Editing a nanobody against a PqqD family protein

A lysine stands on a helix of this target, a positive charge with an aspartate and two glutamates nearby on the same helix. The protein belongs to the PqqD family and comes from the Terrabacteria group, and the binder is a nanobody. Every structure and binding effect described here is a model's prediction, and none is a laboratory measurement.

Target sequence, possibly one domain of the protein: MRVKQGFVMREVAGVGVVIATGEASKAFHGMIKLNDTGQLIWRGLEEDLSVDEIVERMVSTYDVDPETARADVEEFLAKAREANLLDE

Starting nanobody: QVQLVESGGGLVQVGGSLRLSCVVSGSYSGRSSMGWYRQAPGKRREMVADIFLMQMEIYAGSVKGRFTISRDNAKKTSYLQMNNVKPEDTGVYYCRLRQGGDYWGQGTQVTVSS

Here is the predicted structure of the unmutated complex.
């Protein structure tokens, strides 16, 4: 599962700011702000990682149990889909 | 029962600031999403900002750089800080909570005057 092509993320003072350019701007015209955890998930989606792979990165990077990490990733994906950010 | 009560609406001058609050009573999950929506006369209700798990804040293009959503789980409250308001920001603002169910507040009027 991957985010649409054309999103650009820039980190400002620890916050990831995402805007749409190119093809992504046809589906989304707003702005997204991501904390550290959200940035990790977003980068995983840019790399077309599976949920399991993203969860493994979260568990290896943060002091979080896998069950909580999976719930966070799945909620992130649900919101990204609702906001039309994902490339099927 | 889950109830959402908005406050902080009113009259504000162009270029001014206003802060909206939404307090949840009843069942509340900090892992839910909370959002702010608005509806101007003759228009569809539209998303303004949405926040979940402090991981992601999503803003409509018309408000980016001017509005900030935040949330305090201990107080079961969401906030919308509206800065540099414009006439097109006029409308009824609704709080939304999604936590298995989908809940809306009654709305609060914001009127931007010149």
């Amino acid at each position: 599962m991957r985010v649409k092509q054309g999103f650009v993320m820039r980190e400002v003072a620890g916050v990831g700011v995402v805007i749409a350019t190119g093809e992504a701007s046809k589906a989304f015209h707003g702005m997204i702000k991501l904390n550290d955890t959200g940035q990790l998930i977003w980068r995983g989606l840019e790399e077309d990682l599976s949920v399991d792979e993203i969860v493994e990165r979260m568990v290896s990077t943060y002091d979080v149990d896998p069950e909580t990490a999976r719930a966070d990733v799945e909620e992130f994906l649900a919101k990204a889909r609702e906001a039309n950010l994902l490339d099927e | 029962q889950v109830q959402l009560v908005e406050s902080g609406g009113g009259l504000v001058q162009v270029g001014g600031s206003l802060r909206l609050s939404c307090v949840v009573s009843g069942s509340y999950s900090g892992r839910s999403s909370m959002g702010w929506y608005r509806q101007a006369p003759g228009k569809r209700r539209e998303m303004v900002a949405d926040i979940f798990l402090m991981q992601m804040e999503i803003y409509a293009g018309s408000v980016k750089g001017r509005f900030t959503i935040s949330r305090d789980n201990a107080k079961k409250t969401s906030y919308l800080q509206m800065n540099n308001v414009k006439p097109e920001d006029t409308g009824v603002y609704y709080c939304r909570l999604r936590q298995g169910g989908d809940y809306w507040g009654q709305g609060t009027q914001v009127t931007v005057s010149s």

Residues are numbered sequentially along each chain, with no antibody scheme. The lysine is the target's Lys79, and its acidic neighbors are Asp72, Glu75 and Glu82. At the start, the nanobody's Ser33 makes a hydrogen bond to Lys79 and its Asp50 makes a salt bridge with it. The nanobody's CDR2 loop runs alongside the target strand from Met31 to Leu34, pairing backbone to backbone.

Each mutant is made from the working design, the best so far, and compared with it. Edits are always in the nanobody.

Mutant 1. Tyr59Leu edits a CDR2 tyrosine that makes a backbone hydrogen bond with the target's Met31 and rests its ring against Met31 and Lys33. The mutant is predicted to bind far worse. Leucine keeps the backbone bond but loses both side-chain contacts, which suggests that a short, branched group cannot cover these long target side chains as a flat ring does.

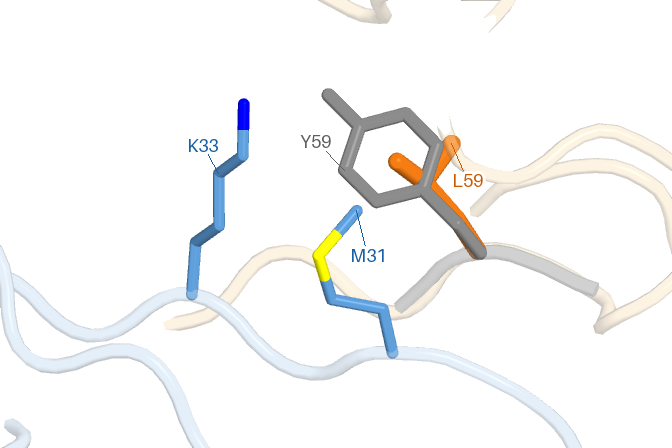
Tyr59Leu beside the target's Met31 and Lys33, with the old side chain in gray, the new one in orange and target residues in blue. Throughout, dashed lines are the polar contacts of just the one model drawn; the text follows the consensus of the predictions, so the two can differ.

Mutant 2. Tyr59Glu swaps the same ring, lying on the target's Met31 and Lys33, for an acid. The calculation strongly disfavors it. The model cannot place this mutant with confidence, so its contacts are unknown. Glutamate could in principle pair with the lysine, but it is probably a poor substitute for a broad nonpolar face.

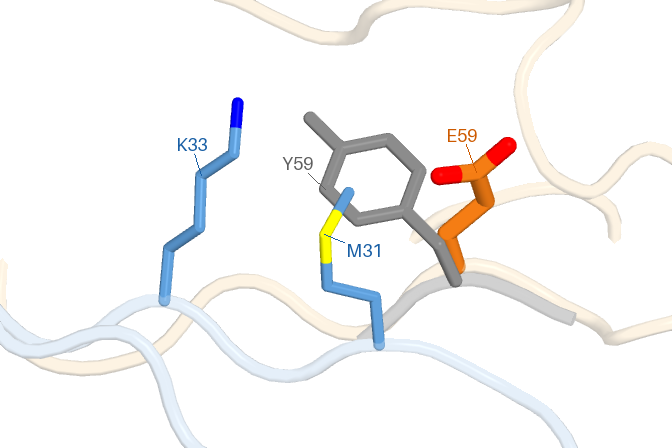
Tyr59Glu with the target's Met31 and Lys33.

Mutant 3. Gln55Ser shortens a CDR2 residue whose backbone is hydrogen-bonded to that of the target's Asn35. The edit is expected to reduce affinity. The backbone bond survives, and the nanobody's Lys64 gains a contact with the target's Gly30, so the contacts offer no clear explanation. Serine may simply fill too little space.

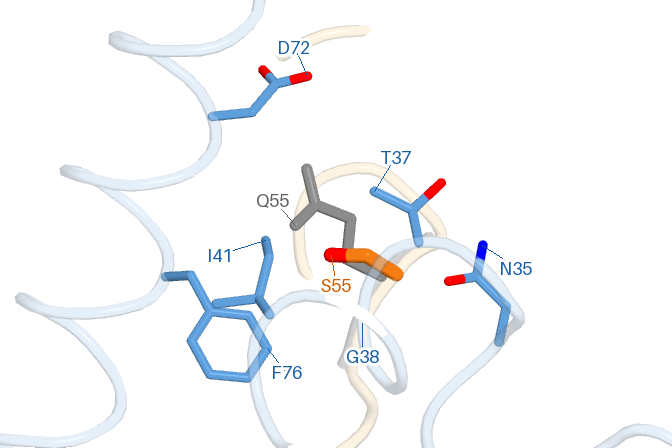
Gln55Ser among the target's Asn35, Thr37, Gly38, Ile41, Asp72 and Phe76.

Mutant 4. Ser32His and Arg98Glu come together. Ser32, in CDR1, has no consistent contact with the target, while Arg98, in CDR3, forms a salt bridge with the target's Glu82 close to the like charge of Lys79. Predicted binding is about unchanged, and neither edit is kept. His32 only grazes Glu75, and Glu98 now pairs with Lys79 while sitting near Glu82. Elsewhere, the nanobody's Arg96 bridges to Glu82 and its Gln55 leans on Asn35. Reversing the charge seems to trade one attraction and one repulsion for another such pair, though the two edits cannot be separated.

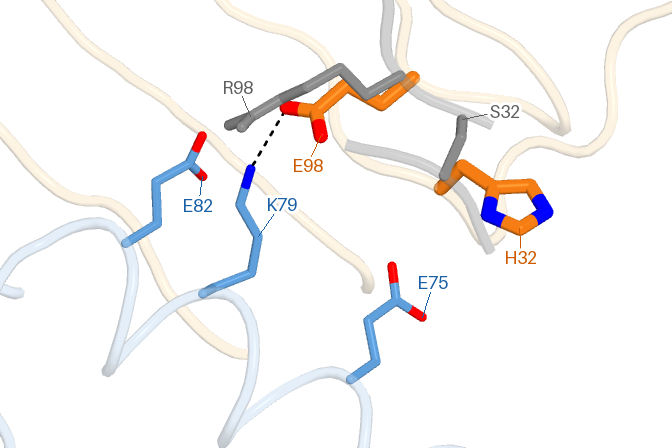
Ser32His and Arg98Glu near the target's Glu75, Lys79 and Glu82.

Mutant 5. Met54Pro replaces a CDR2 residue that meets the target's Asn35 through a backbone hydrogen bond. The calculation favors this mutant, and it becomes the working design. Pro54 makes only a glancing contact with Asn35, but the neighboring Gln55 now settles against the target's Phe76. Proline restricts the backbone, so it may hold the loop in a shape that presents its neighbor well.

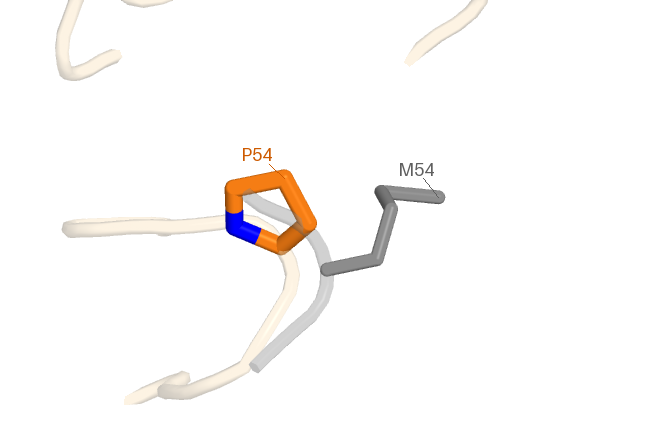
Met54Pro, with no target residue close enough to be drawn.

Mutant 6. Phe52Pro and Gln55Glu both alter CDR2. In the working design, Phe52 lies against the target's Lys79 and Ala83, and Gln55 touches Asn35 and Phe76 while keeping its backbone bond to Asn35. The pair is expected to enhance affinity, and both edits are carried forward. Pro52 contacts Lys79 alone. Glu55 retains the glutamine's contacts and adds Thr37 and Gly38, despite the like charge of Asp72 nearby. A stiffer loop or a snugger fit at position 55 could account for the gain, but neither edit can be credited individually.

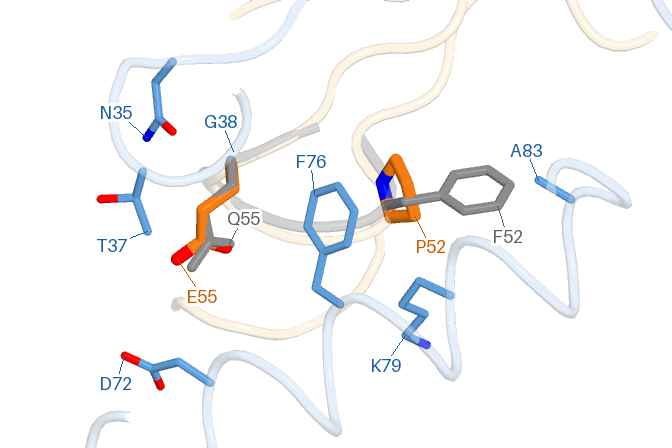
Phe52Pro and Gln55Glu with the target's Asn35, Thr37, Gly38, Asp72, Phe76, Lys79 and Ala83.

Mutant 7. Arg31Phe replaces a CDR1 arginine that now forms a salt bridge with the target's Glu75. The mutant is inferior by the score. Phe31 finds no lasting contact, and the nanobody's Glu55 slips away from Asn35 and Thr37. The acidic side of the helix probably needs a positive partner, which a neutral ring cannot supply.

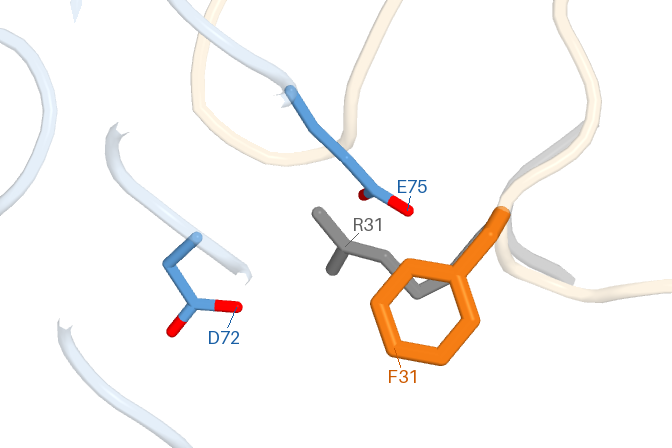
Arg31Phe opposite the target's Asp72 and Glu75.

Mutant 8. Arg31Asn and Pro52Ile change the arginine paired with the target's Glu75 and the proline resting on Lys79. Together they are predicted to bind much worse. Asn31 has no stable partner and Ile52 only brushes Lys79. The nanobody's Glu55 also loses touch with Asn35 and Thr37 and moves away from Asp72. The missing salt bridge and an altered loop may both contribute, in unknown shares.

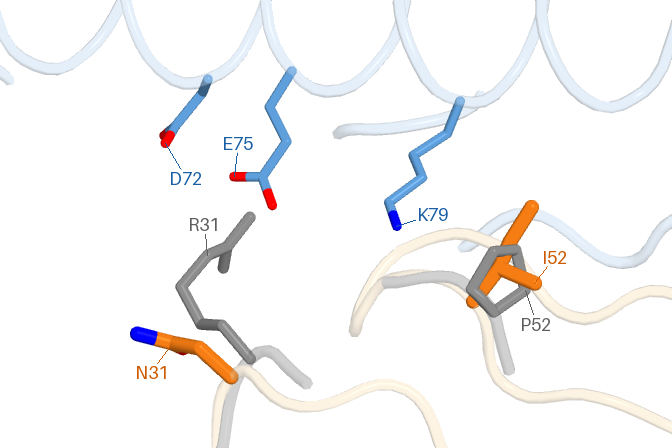
Arg31Asn and Pro52Ile near the target's Asp72, Glu75 and Lys79.

Mutant 9. Tyr59Pro returns to the tyrosine that covers the target's Met31 and Lys33 and bonds to the Met31 backbone. A large reduction in affinity is expected. No reliable binding arrangement emerges, so any explanation is tentative. Proline has neither an aromatic ring nor a backbone NH, and it generally suits paired strands poorly.

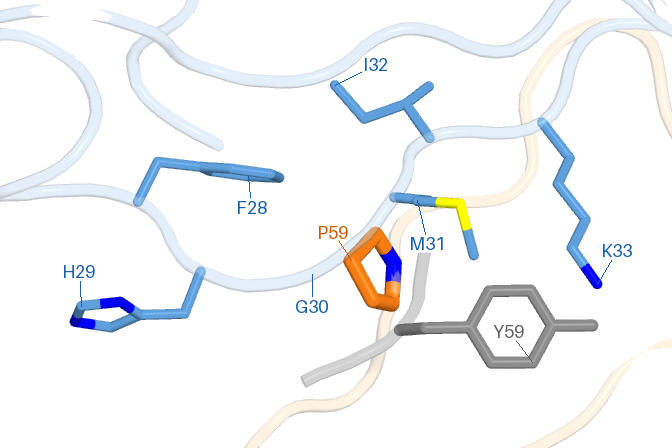
Tyr59Pro alongside the target stretch from Phe28 to Lys33.

Mutant 10. Pro54Ile edits the proline that just grazes the target's Asn35. This mutant is far inferior by the score. Isoleucine touches Asn35 just as lightly, so direct contacts do not explain the drop. With proline ahead of both methionine and isoleucine, loop shape is the likelier cause.

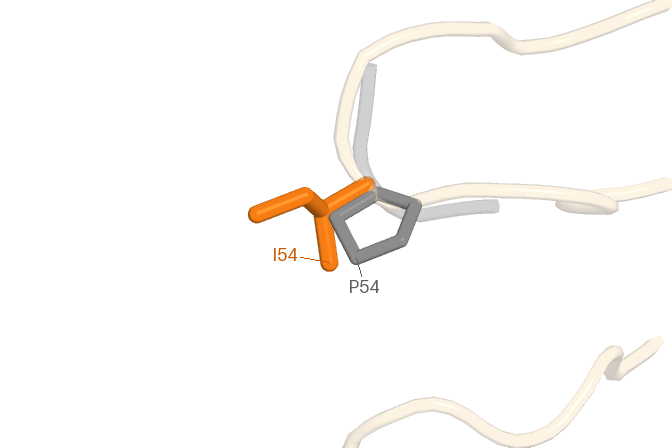
Pro54Ile, with no target residue near enough to be shown.

Mutant 11. Glu55Asp takes one carbon out of the side chain that nestles among the target's Asn35, Thr37, Gly38 and Phe76. Binding is predicted to be worse. Aspartate keeps the backbone bond and the contacts with Gly38 and Phe76, but no longer presses on Asn35 or Thr37. Escaping the like charge of Asp72 does not make up for this. Taken with the serine result, it suggests that length matters here.

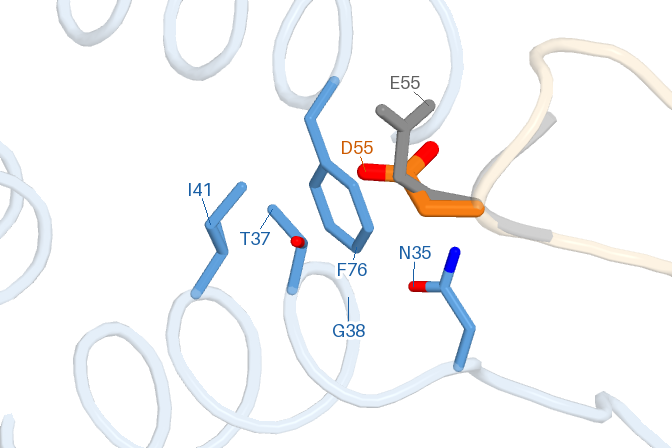
Glu55Asp among the target's Asn35, Thr37, Gly38, Ile41 and Phe76.

Mutant 12. Tyr59Phe removes only the hydroxyl from the ring lying on the target's Met31 and Lys33. The calculation finds little difference, and the working design keeps its tyrosine. Phenylalanine preserves the backbone bond and both side-chain contacts, so the ring appears to do the work.

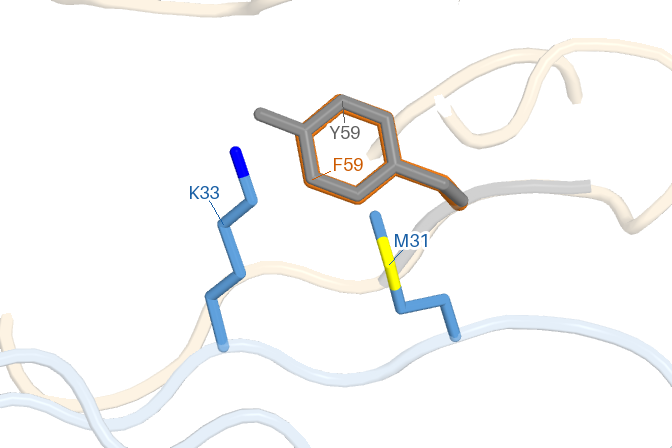
Tyr59Phe against the target's Met31 and Lys33.

Mutant 13. Arg31His and Glu57Gly replace the arginine bridging to the target's Glu75 and a CDR2 glutamate that pairs backbone to backbone with Lys33. The combination is heavily disfavored by the calculation. His31 touches and hydrogen-bonds to Glu75 and adds a backbone-mediated bond to Lys79. Gly57 keeps the bond with Lys33, while the nanobody's Glu55 shifts away from Asp72. These contacts do not account for so large a loss. Histidine is mostly uncharged at neutral pH and glycine tends to loosen a strand, so either edit could be responsible.

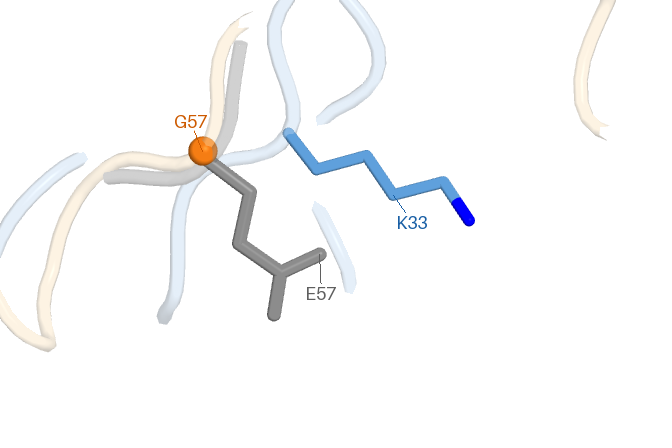
Glu57Gly beside the target's Lys33.

Mutant 14. Leu53Thr puts a smaller, more polar residue where a CDR2 leucine lies against the target's Glu75, Phe76 and Lys79. The mutant is predicted to bind better and becomes the working design. Threonine keeps Glu75 and Lys79 and gives up Phe76, while the nanobody's Met56 gains a contact with the target's Ile32. Less bulk may let the loop sit closer, and a hydroxyl may be more at home between two charged side chains.

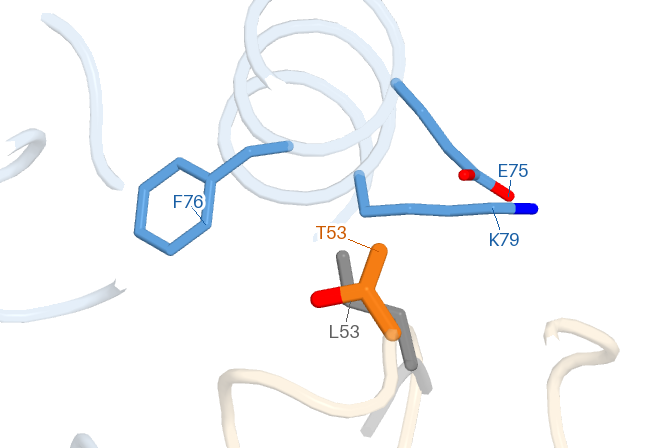
Leu53Thr with the target's Glu75, Phe76 and Lys79.

Mutant 15. Arg98His edits the CDR3 arginine that pairs with the target's Glu82 near the like charge of Lys79. The score is about level, and the edit is not adopted. Histidine makes only faint contact with Lys79. Losing an attraction along with a repulsion plausibly cancels out, in keeping with the earlier mutant carrying glutamate here.

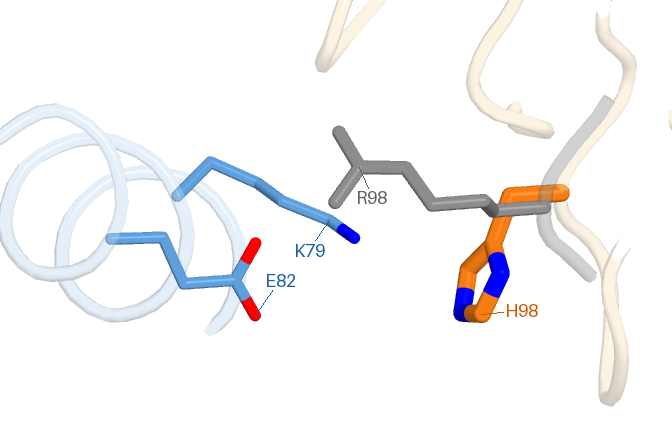
Arg98His near the target's Lys79 and Glu82.

Mutant 16. Tyr59Trp enlarges the ring that sits on the target's Met31 and Lys33. It is expected to reduce affinity. Tryptophan keeps the backbone bond and both contacts, but the nanobody's framework residue Lys64 loses its contact with Met31. The double ring may crowd a space better suited to a single one.

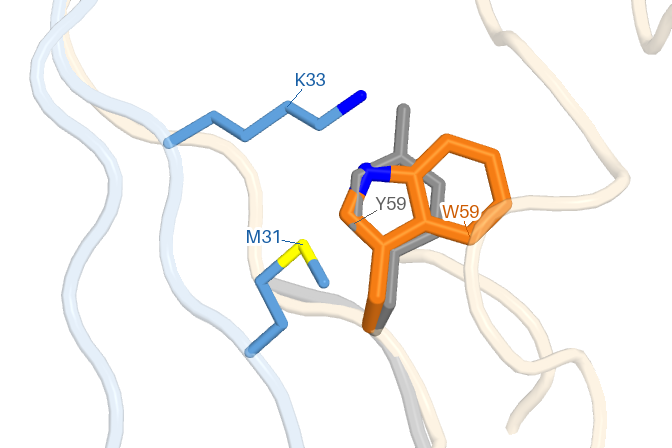
Tyr59Trp against the target's Met31 and Lys33.

Mutant 17. Arg31Gln neutralizes an arginine that by now forms salt bridges with both Asp72 and Glu75 of the target. The calculation disfavors it. Glutamine holds no persistent contact, and the bridge from the nanobody's Arg98 to Glu82 also disappears. A polar side chain without the charge is apparently not enough.

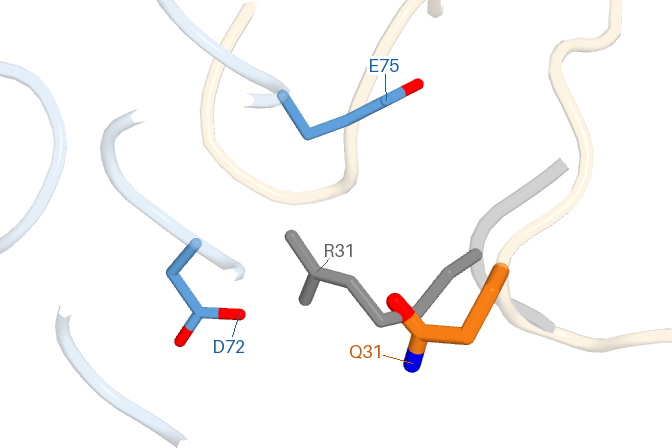
Arg31Gln opposite the target's Asp72 and Glu75.

The best design overall is mutant 14, which carries Phe52Pro, Leu53Thr, Met54Pro and Gln55Glu, four consecutive edits in CDR2. It is predicted to bind far better than the starting nanobody, and the model is confident of its interface.

Final sequence: QVQLVESGGGLVQVGGSLRLSCVVSGSYSGRSSMGWYRQAPGKRREMVADIPTPEMEIYAGSVKGRFTISRDNAKKTSYLQMNNVKPEDTGVYYCRLRQGGDYWGQGTQVTVSS

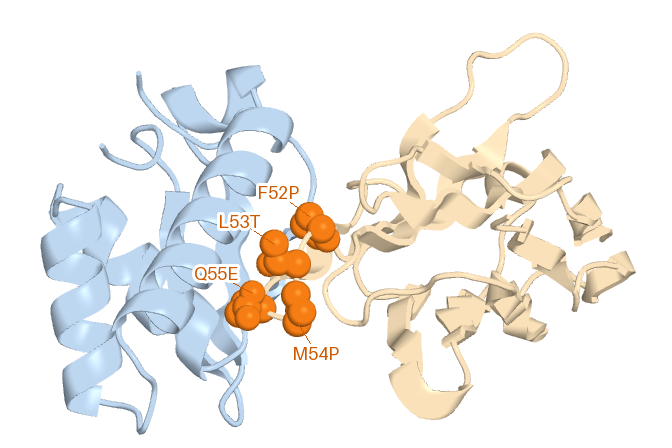
The whole final complex, with the target in pale blue, the nanobody in pale orange and the side chains that differ from the start as orange spheres.

Against this target, the predictions favor a binder that pairs with the exposed strand and also grips the neighboring helix. Nanobody positions 55, 57 and 59 make backbone bonds with the target's Asn35, Lys33 and Met31. Position 59 does best with a single aromatic ring, tyrosine or phenylalanine, and position 55 with a side chain long enough to fill the space by Asn35, Thr37, Gly38 and Phe76. The nanobody's Met56 and Ile58 add nonpolar contacts, though neither was varied.

On the helix side, the calculations favor arginine at nanobody position 31, facing the target's Asp72 and Glu75, and a small polar threonine at 53, against Glu75 and Lys79. Proline is favored at 54, probably for loop shape, while proline at 52 is supported only in combination with other edits. Position 98, between opposite target charges, appears tolerant. The predictions advise against neutral replacements at 31, isoleucine at 54, short side chains at 55, and either a nonaromatic residue or an oversized ring at 59.